Reshaping a minibinder for a LytTR family protein

The starting design is an 83-residue helical minibinder that lies against a mostly strand-built face of its target, a LytTR family DNA-binding domain-containing protein from Burkholderiales. Every structure and binding effect here is a computed prediction, not an experimental finding.

Target sequence: MPAHLVIADRDQTHVVRCADIEWLEAADNYVNIHLPGRSLLMRRTLAALLKDLGPAMVRTHRGAAVALGAVVAVRARAKGDATVILRSGAEVPCSRQHRAALIQSLQS

Starting binder: SREEVARLAERVRELVRERGLSERSQRNARRLYELMREGEDQESFGEAFHLMRQLYWAADDRDDEELRELLEEFKRAFIRFIQ

Predicted complex (target, then binder):
């Protein structure tokens, strides 16, 4: 697992500590990386980025993943889905297909 | 183009209001429009991406196919714009 991610921007390169990543949201080949107080958009698939980041990040939805250390609660929703509440106050969707694995990861 | 993403963001804002989505969704749509008019940096693009996703979730909760389709159109234009 890398200690940092490197994200190119127009005239600078952002260096992100992987330990600072709170959660990820994604569509197509873009992932928005949520950090304390800001976010950065990176051209990657969610699957590829999660493979690089390893087990500290857990997928909660087709388009979302959370850092286990950031989770403070999991609130039930309709039809078996859930909302993950993070220390920052962010609310992240969790589909029913991913809920059991999320809970298991939190218990480890 | 900026003109295309701003036009689509305006259409999103109008439809969100017409459908009577929550005050949060209406604020999100207004902010998205502002960002598409003026934002130039990675933080602005990250914020716009997040607002688009929040609006999509709101549309999905309402099972609003027209709004979902508009947001998909906006997404395609947004991705072309930030490349």
């Amino acid at each position: 697992m890398p200690a940092h991610l490197v994200i190119a921007d127009r005239d600078q390169t952002h260096v992100v500590r992987c330990a600072d990543i709170e959660w990820l949201e994604a569509a197509d080949n873009y992932v928005n990386i949520h950090l304390p107080g800001r976010s950065l958009l990176m051209r990657r698939t969610l699957a590829a980025l999660l493979k690089d980041l390893g087990p500290a990040m857990v997928r909660t939805h087709r388009g979302a993943a959370v850092a286990l250390g950031a989770v403070v609660a999991v609130r039930a929703r309709a039809k078996g889905d859930a909302t993950v509440i993070l220390r920052s106050g962010a609310e992240v969707p969790c589909s029913r297909q991913h809920r059991a694995a999320l809970i298991q990861s939190l218990q480890s | 183009s900026r003109e295309e993403v701003a036009r689509l963001a305006e259409r999103v804002r109008e439809l969100v209001r017409e459908r009577g989505l929550s005050e949060r969704s209406q604020r999100n749509a207004r902010r998205l429009y502002e960002l598409m008019r003026e934002g130039e940096d990675q933080e602005s693009f990250g914020e716009a991406f997040h607002l688009m996703r929040q609006l999509y979730w709101a549309a999905d909760d309402r099972d609003d196919e027209e709004l979902r389709e508009l947001l998909e159109e906006f997404k395609r234009a947004f991705i072309r714009f930030i490349q």

The binder's helix 3 makes most of the contact. Its Q42 meets target D9, L40 and L41, and its G46 backbone hydrogen bonds to target N32. Binder F49 nestles among target E25, A26, A27, Y30, N32 and L41, while binder H50 lies against target W23 and H34 and hydrogen bonds to E25. Farther along, binder W57 rests on target P93, and binder D61 pairs with target R77. From helix 4, K75 forms a salt bridge with target D28, and I79 and I82 lean on target Y30.

Each design below is built on, and compared with, the best so far: the incumbent.

Problem: Does I82V, in helix 4, damage the interface?

Solution: No, binding is predicted to hold. Valine is a carbon shorter than isoleucine but still reaches target Y30, which suggests that either branched side chain serves here. With no clear gain, the incumbent stays.

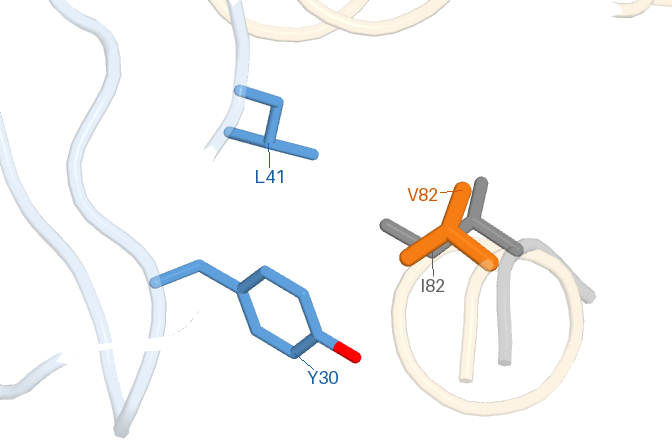
I82V beside target Y30 and L41, with the old side chain gray, the new one orange and target residues blue. The close-ups each come from a single predicted structure, whose polar contacts are dashed; the description keeps to bonds found in a majority of the models.

Problem: Does the F49Y variant, altered in helix 3, lose affinity?

Solution: Yes, predicted affinity falls. Tyrosine keeps target E25 and A27 but gives up A26, Y30, N32 and L41. Binder H50 also loses target E25, and binder I79 loses target Y30. The added hydroxyl probably finds no comfortable place in this snug site and displaces the ring.

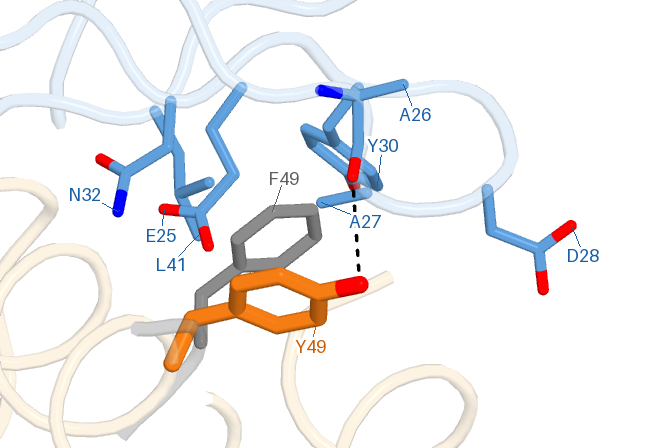
F49Y among target E25, A27, Y30, N32 and L41.

Problem: Is F49P predicted to strengthen or weaken binding?

Solution: It is predicted to weaken it greatly, and the binder has no reliable placement on the target. Proline removes the ring that reached from target E25 to L41, and it lacks the backbone NH that a helix needs. Both losses plausibly contribute.

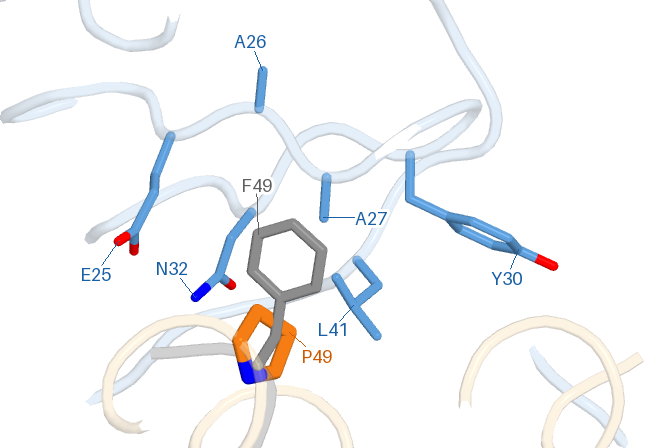
F49P with target E25, A27, Y30 and L41.

Problem: Is E40W, in the loop before helix 3, an upgrade?

Solution: No, it is a large predicted downgrade, leaving the complex without a dependable arrangement. The glutamate only grazes target R10, so lost contact does not explain the drop. A bulky, oily ring may be hard to accommodate in this loop.

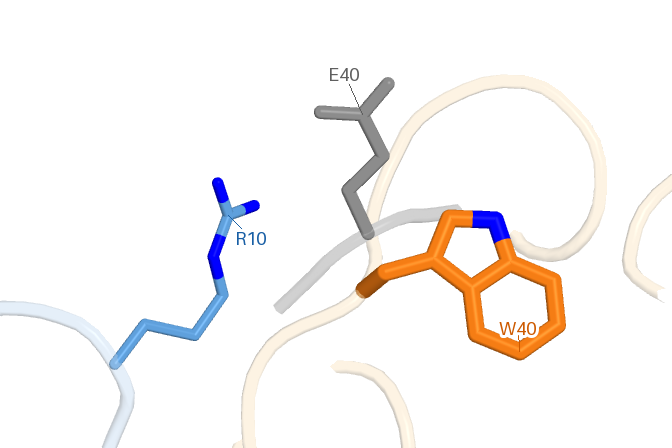
E40W near target R10.

Problem: Is F49L better, worse or the same for binding?

Solution: Much worse, by prediction. Leucine retains only target A27 from the phenylalanine's surroundings, and binder H50 lets go of target W23 and E25. A new salt bridge from binder R53 to target E25 does not compensate. Being hydrophobic is apparently not enough without the broad, flat ring.

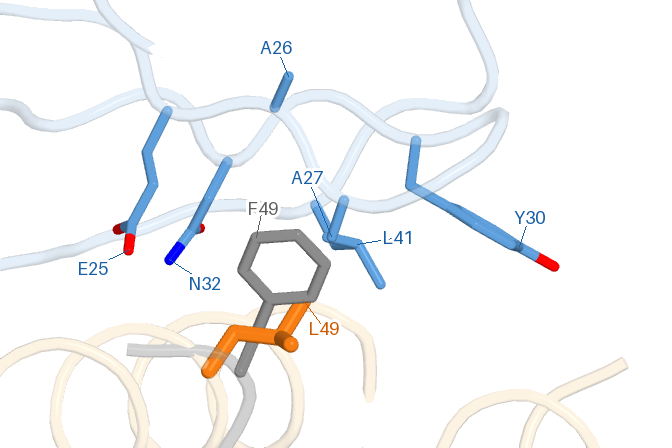
F49L among target E25, A27, Y30 and L41.

Problem: Is W57I, farther along helix 3, worth making?

Solution: Probably not, as binding is predicted to fall. Tryptophan rests against target P93, whereas isoleucine makes no lasting contact. Aromatic faces stack well on proline, and the smaller side chain seems unable to span the gap.

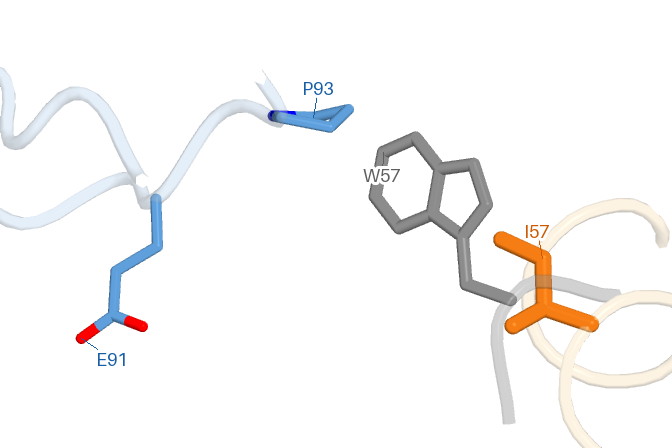
W57I near target E91 and P93.

Problem: Does I79Y, in helix 4, harm the interface?

Solution: No, it is predicted to benefit binding. Tyrosine keeps the contact with target Y30 and also reaches target D28, hydrogen bonding to it. A ring with a polar tip plausibly suits this mix of aromatic and acidic neighbors. Elsewhere, binder E40 gains a salt bridge to target R10, while binder D61 loses its bridge to target R77. This design becomes the incumbent.

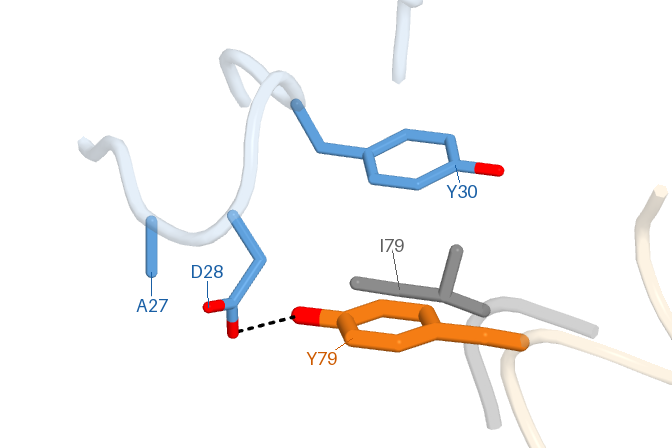
I79Y beside target A27, D28 and Y30.

Problem: Does the loop replacement E40Q cost affinity?

Solution: No, predicted affinity is preserved. The incumbent's glutamate has a salt bridge and a backbone hydrogen bond to target R10, and glutamine keeps neither. Those links seem to be worth little, perhaps because water competes for them. The incumbent stays.

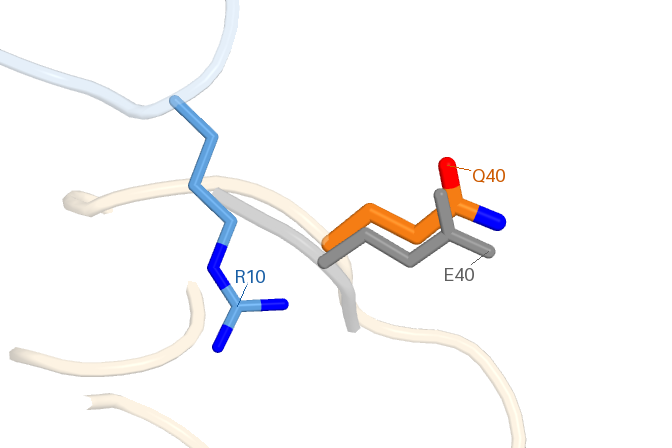
E40Q near target R10.

Problem: Together, do R31K, E40D, G46S and H50R strengthen or weaken binding?

Solution: They are predicted to weaken it. Binder position 31, in helix 2, stays clear of the target, and the shorter D40 only brushes target D9 and R10. Binder S46 adds hydrogen bonds to target N32 and S39 and touches L40 and L41. Binder R50, however, loses histidine's close fit against target W23, E25 and H34, including the hydrogen bond. That is a plausible cause, though no replacement is isolated.

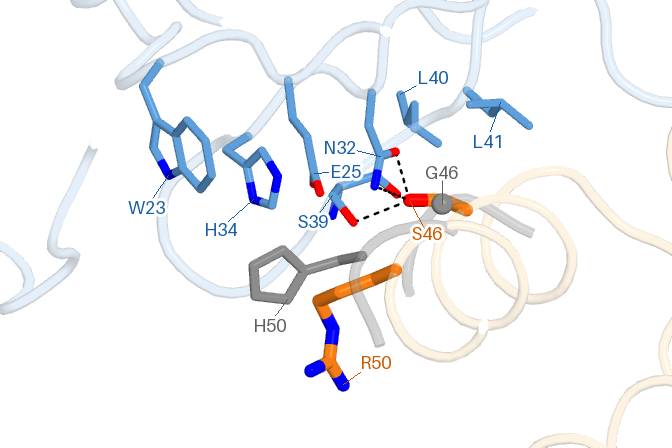
G46S and H50R with target W23, E25, N32, H34 and S39.

Problem: Is Y79E an upgrade?

Solution: No, it is a predicted downgrade. Glutamate still touches target Y30, but it trades the hydrogen bond to target D28 for a negative charge beside that aspartate. Repulsion is a likely reason, and binder R53 also loses its salt bridge to target E25.

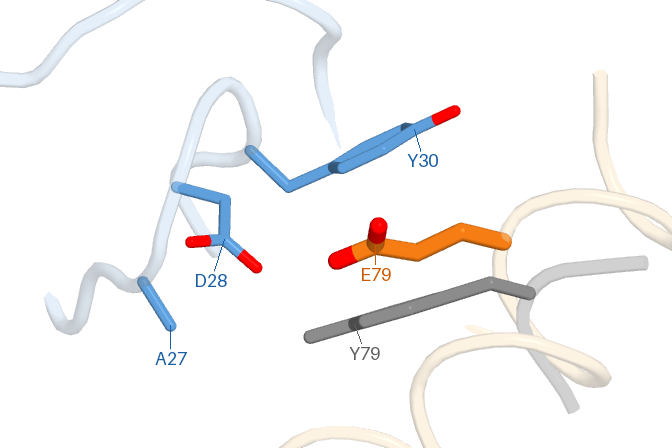
Y79E beside target D28 and Y30.

Problem: How does E43I, early in helix 3, compare with the incumbent?

Solution: It is predicted to bind far worse. Glutamate lies along target R38, whose charge it complements, while isoleucine touches target H14 instead. Binder F49 also loses target Y30 and L41, suggesting that the helix shifts enough to disturb its central contact.

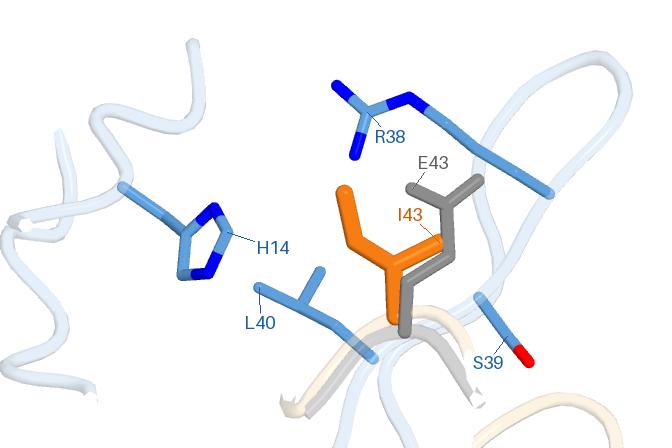
E43I near target H14, R38 and L40.

Problem: Is F49L worth making now that the binder carries Y79?

Solution: Probably not, since predicted binding again falls steeply. This time no trustworthy complex emerges. The tyrosine on helix 4 does not appear to make up for removing the ring among target A27, Y30 and L41.

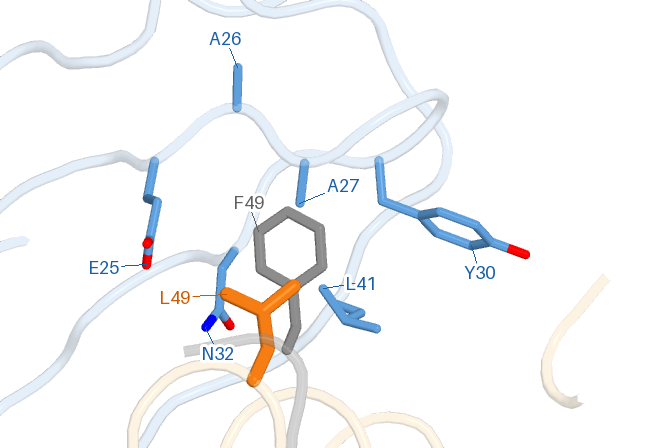
F49L with target A27, Y30, N32 and L41.

Problem: Does G46A, in helix 3, damage the interface?

Solution: No, the prediction is for better binding. Alanine keeps the backbone hydrogen bond to target N32, and its methyl adds contact with target S39, L40 and L41. It probably fills a small gap, and alanine also favors a helix more than glycine does. The gain comes even though binder E40 loses its bridge to target R10. This is the new incumbent.

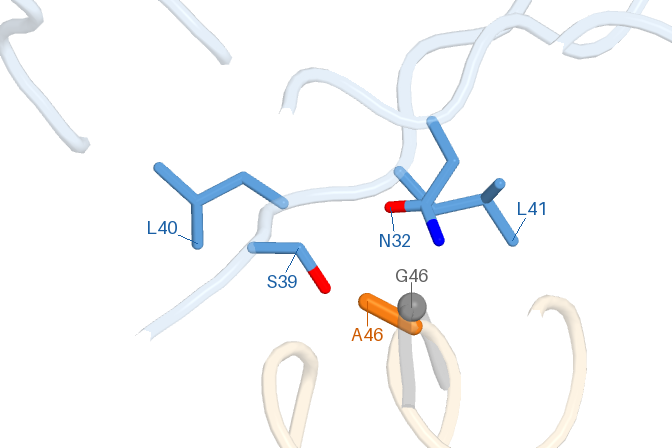
G46A against target N32, S39, L40 and L41.

Problem: Does a design combining E40Q, Q42K, A46L and H50Y lose affinity?

Solution: Yes, predicted affinity drops sharply, and the binder's position becomes uncertain. Leucine may be too large for alanine's space by target S39 and L40. The replacements at 42 and 50 also alter residues that hydrogen bond to the target's L41 backbone and E25. E40Q was harmless earlier, but blame cannot be divided among the rest.

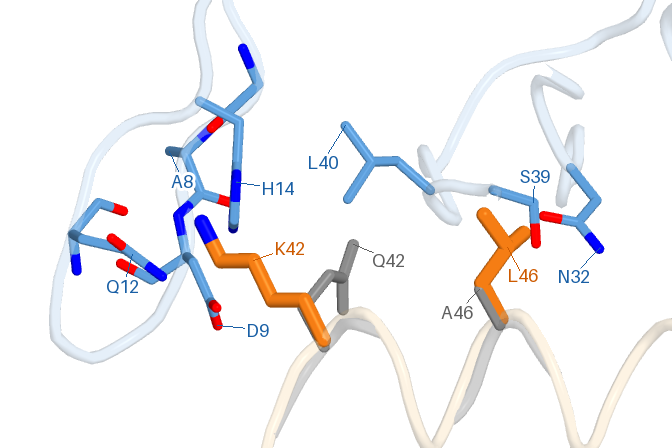
Q42K and A46L laid onto the earlier design's pose, near target D9, N32, S39 and L40.

Problem: Are R24K, Q42N, R53K and Y79I together predicted to strengthen or weaken binding?

Solution: They are predicted to strengthen it. Binder position 24, in helix 2, remains off the interface. The shorter N42 keeps the hydrogen bond to the target's L41 backbone and exchanges contact with target D9 for L40. Binder K53 stays against target E25 and adds a hydrogen bond to the A26 backbone. Binder I79 gives up target D28 but keeps Y30, which binder Q83 now touches too, and binder D61 regains target R77.

The new backbone bond may help, but credit belongs to the set, and the result does not show that isoleucine beats tyrosine at 79. All four replacements are carried forward.

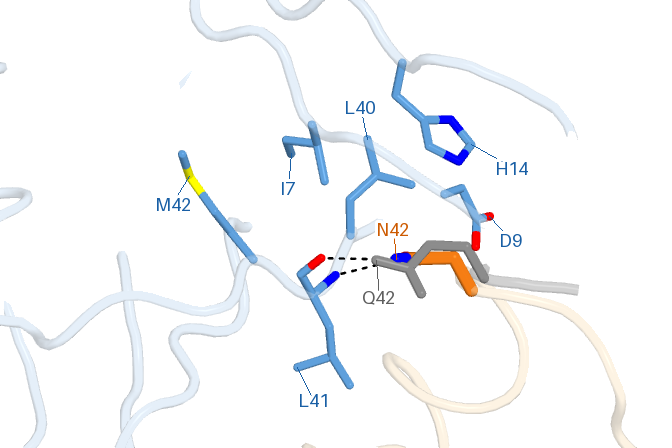
Q42N near target D9, L40 and L41.

Problem: Is the combination of F45K, A46D, D61N and I82L an upgrade?

Solution: No, it is a severe predicted downgrade, with no convincing bound arrangement. In helix 3, K45 and D46 bring charges near target L41 and L40, where the binder had nonpolar groups, and N61 removes the charge that paired with target R77. Binder L82 changes the shape facing target Y30. Burying the aspartate could be especially costly, but these effects are not separated.

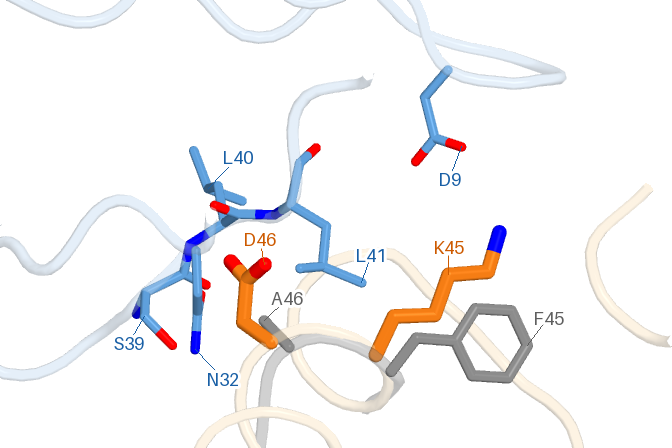
A46D and F45K laid onto the earlier design's pose, near target N32, S39, L40 and L41.

Problem: Is N42F better, worse or the same for binding?

Solution: Worse, according to the prediction. Phenylalanine touches more of the target, adding D9 and H14 to L40 and L41, but the hydrogen bond to the L41 backbone disappears. Binder E43 also loses its salt bridge to target R38, and binder A46 loses target S39. A small polar group seems more useful here than extra bulk.

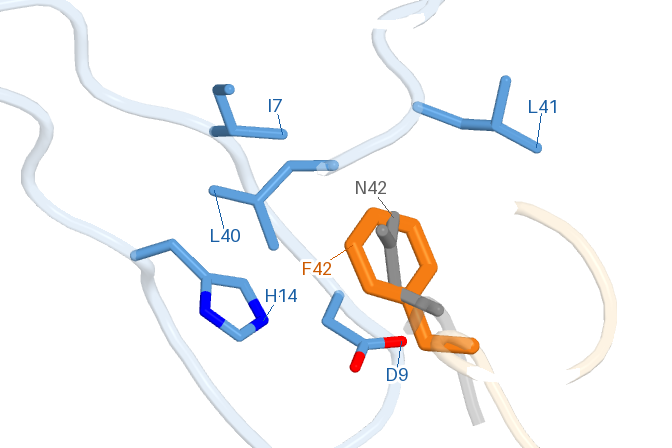
N42F among target D9, H14, L40 and L41.

The best design overall carries R24K, Q42N, G46A and R53K, with position 79 back at its original isoleucine. It is predicted to bind far better than the start, and its interface is modelled with confidence.

Final binder: SREEVARLAERVRELVRERGLSEKSQRNARRLYELMREGEDNESFAEAFHLMKQLYWAADDRDDEELRELLEEFKRAFIRFIQ

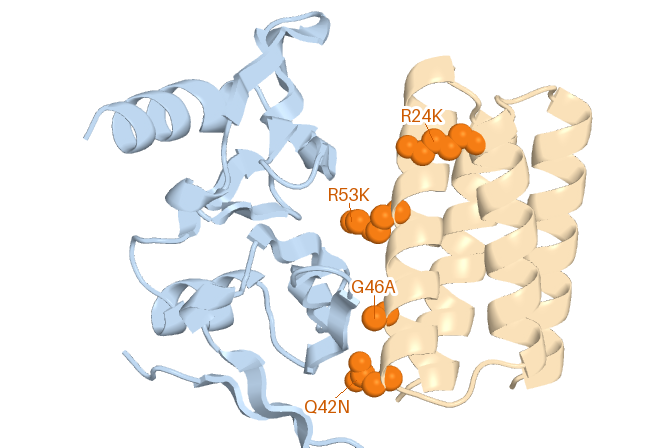
The final complex, with the target pale blue, the binder pale orange and side chains that differ from the start as orange spheres.

What does this target want? The predictions favor a helix anchored by phenylalanine at binder position 49, set among target A27, Y30 and L41, with a small alanine at 46 against target S39 and L40. They favor an amide at 42 that hydrogen bonds to the target's L41 backbone, glutamate at 43 beside target R38, and tryptophan at 57 over target P93. Histidine at 50 and lysine at 53 suit the surface around target E25, though neither is tested alone. On helix 4, target Y30 accepts isoleucine or valine at 82 and isoleucine or tyrosine at 79.

The predictions argue against tyrosine, leucine or proline at 49, isoleucine at 43 or 57, bulky aromatics at 40 or 42, and an acid at 79 beside target D28. Large or charged residues at 46 also look risky, although that evidence comes only from combined replacements.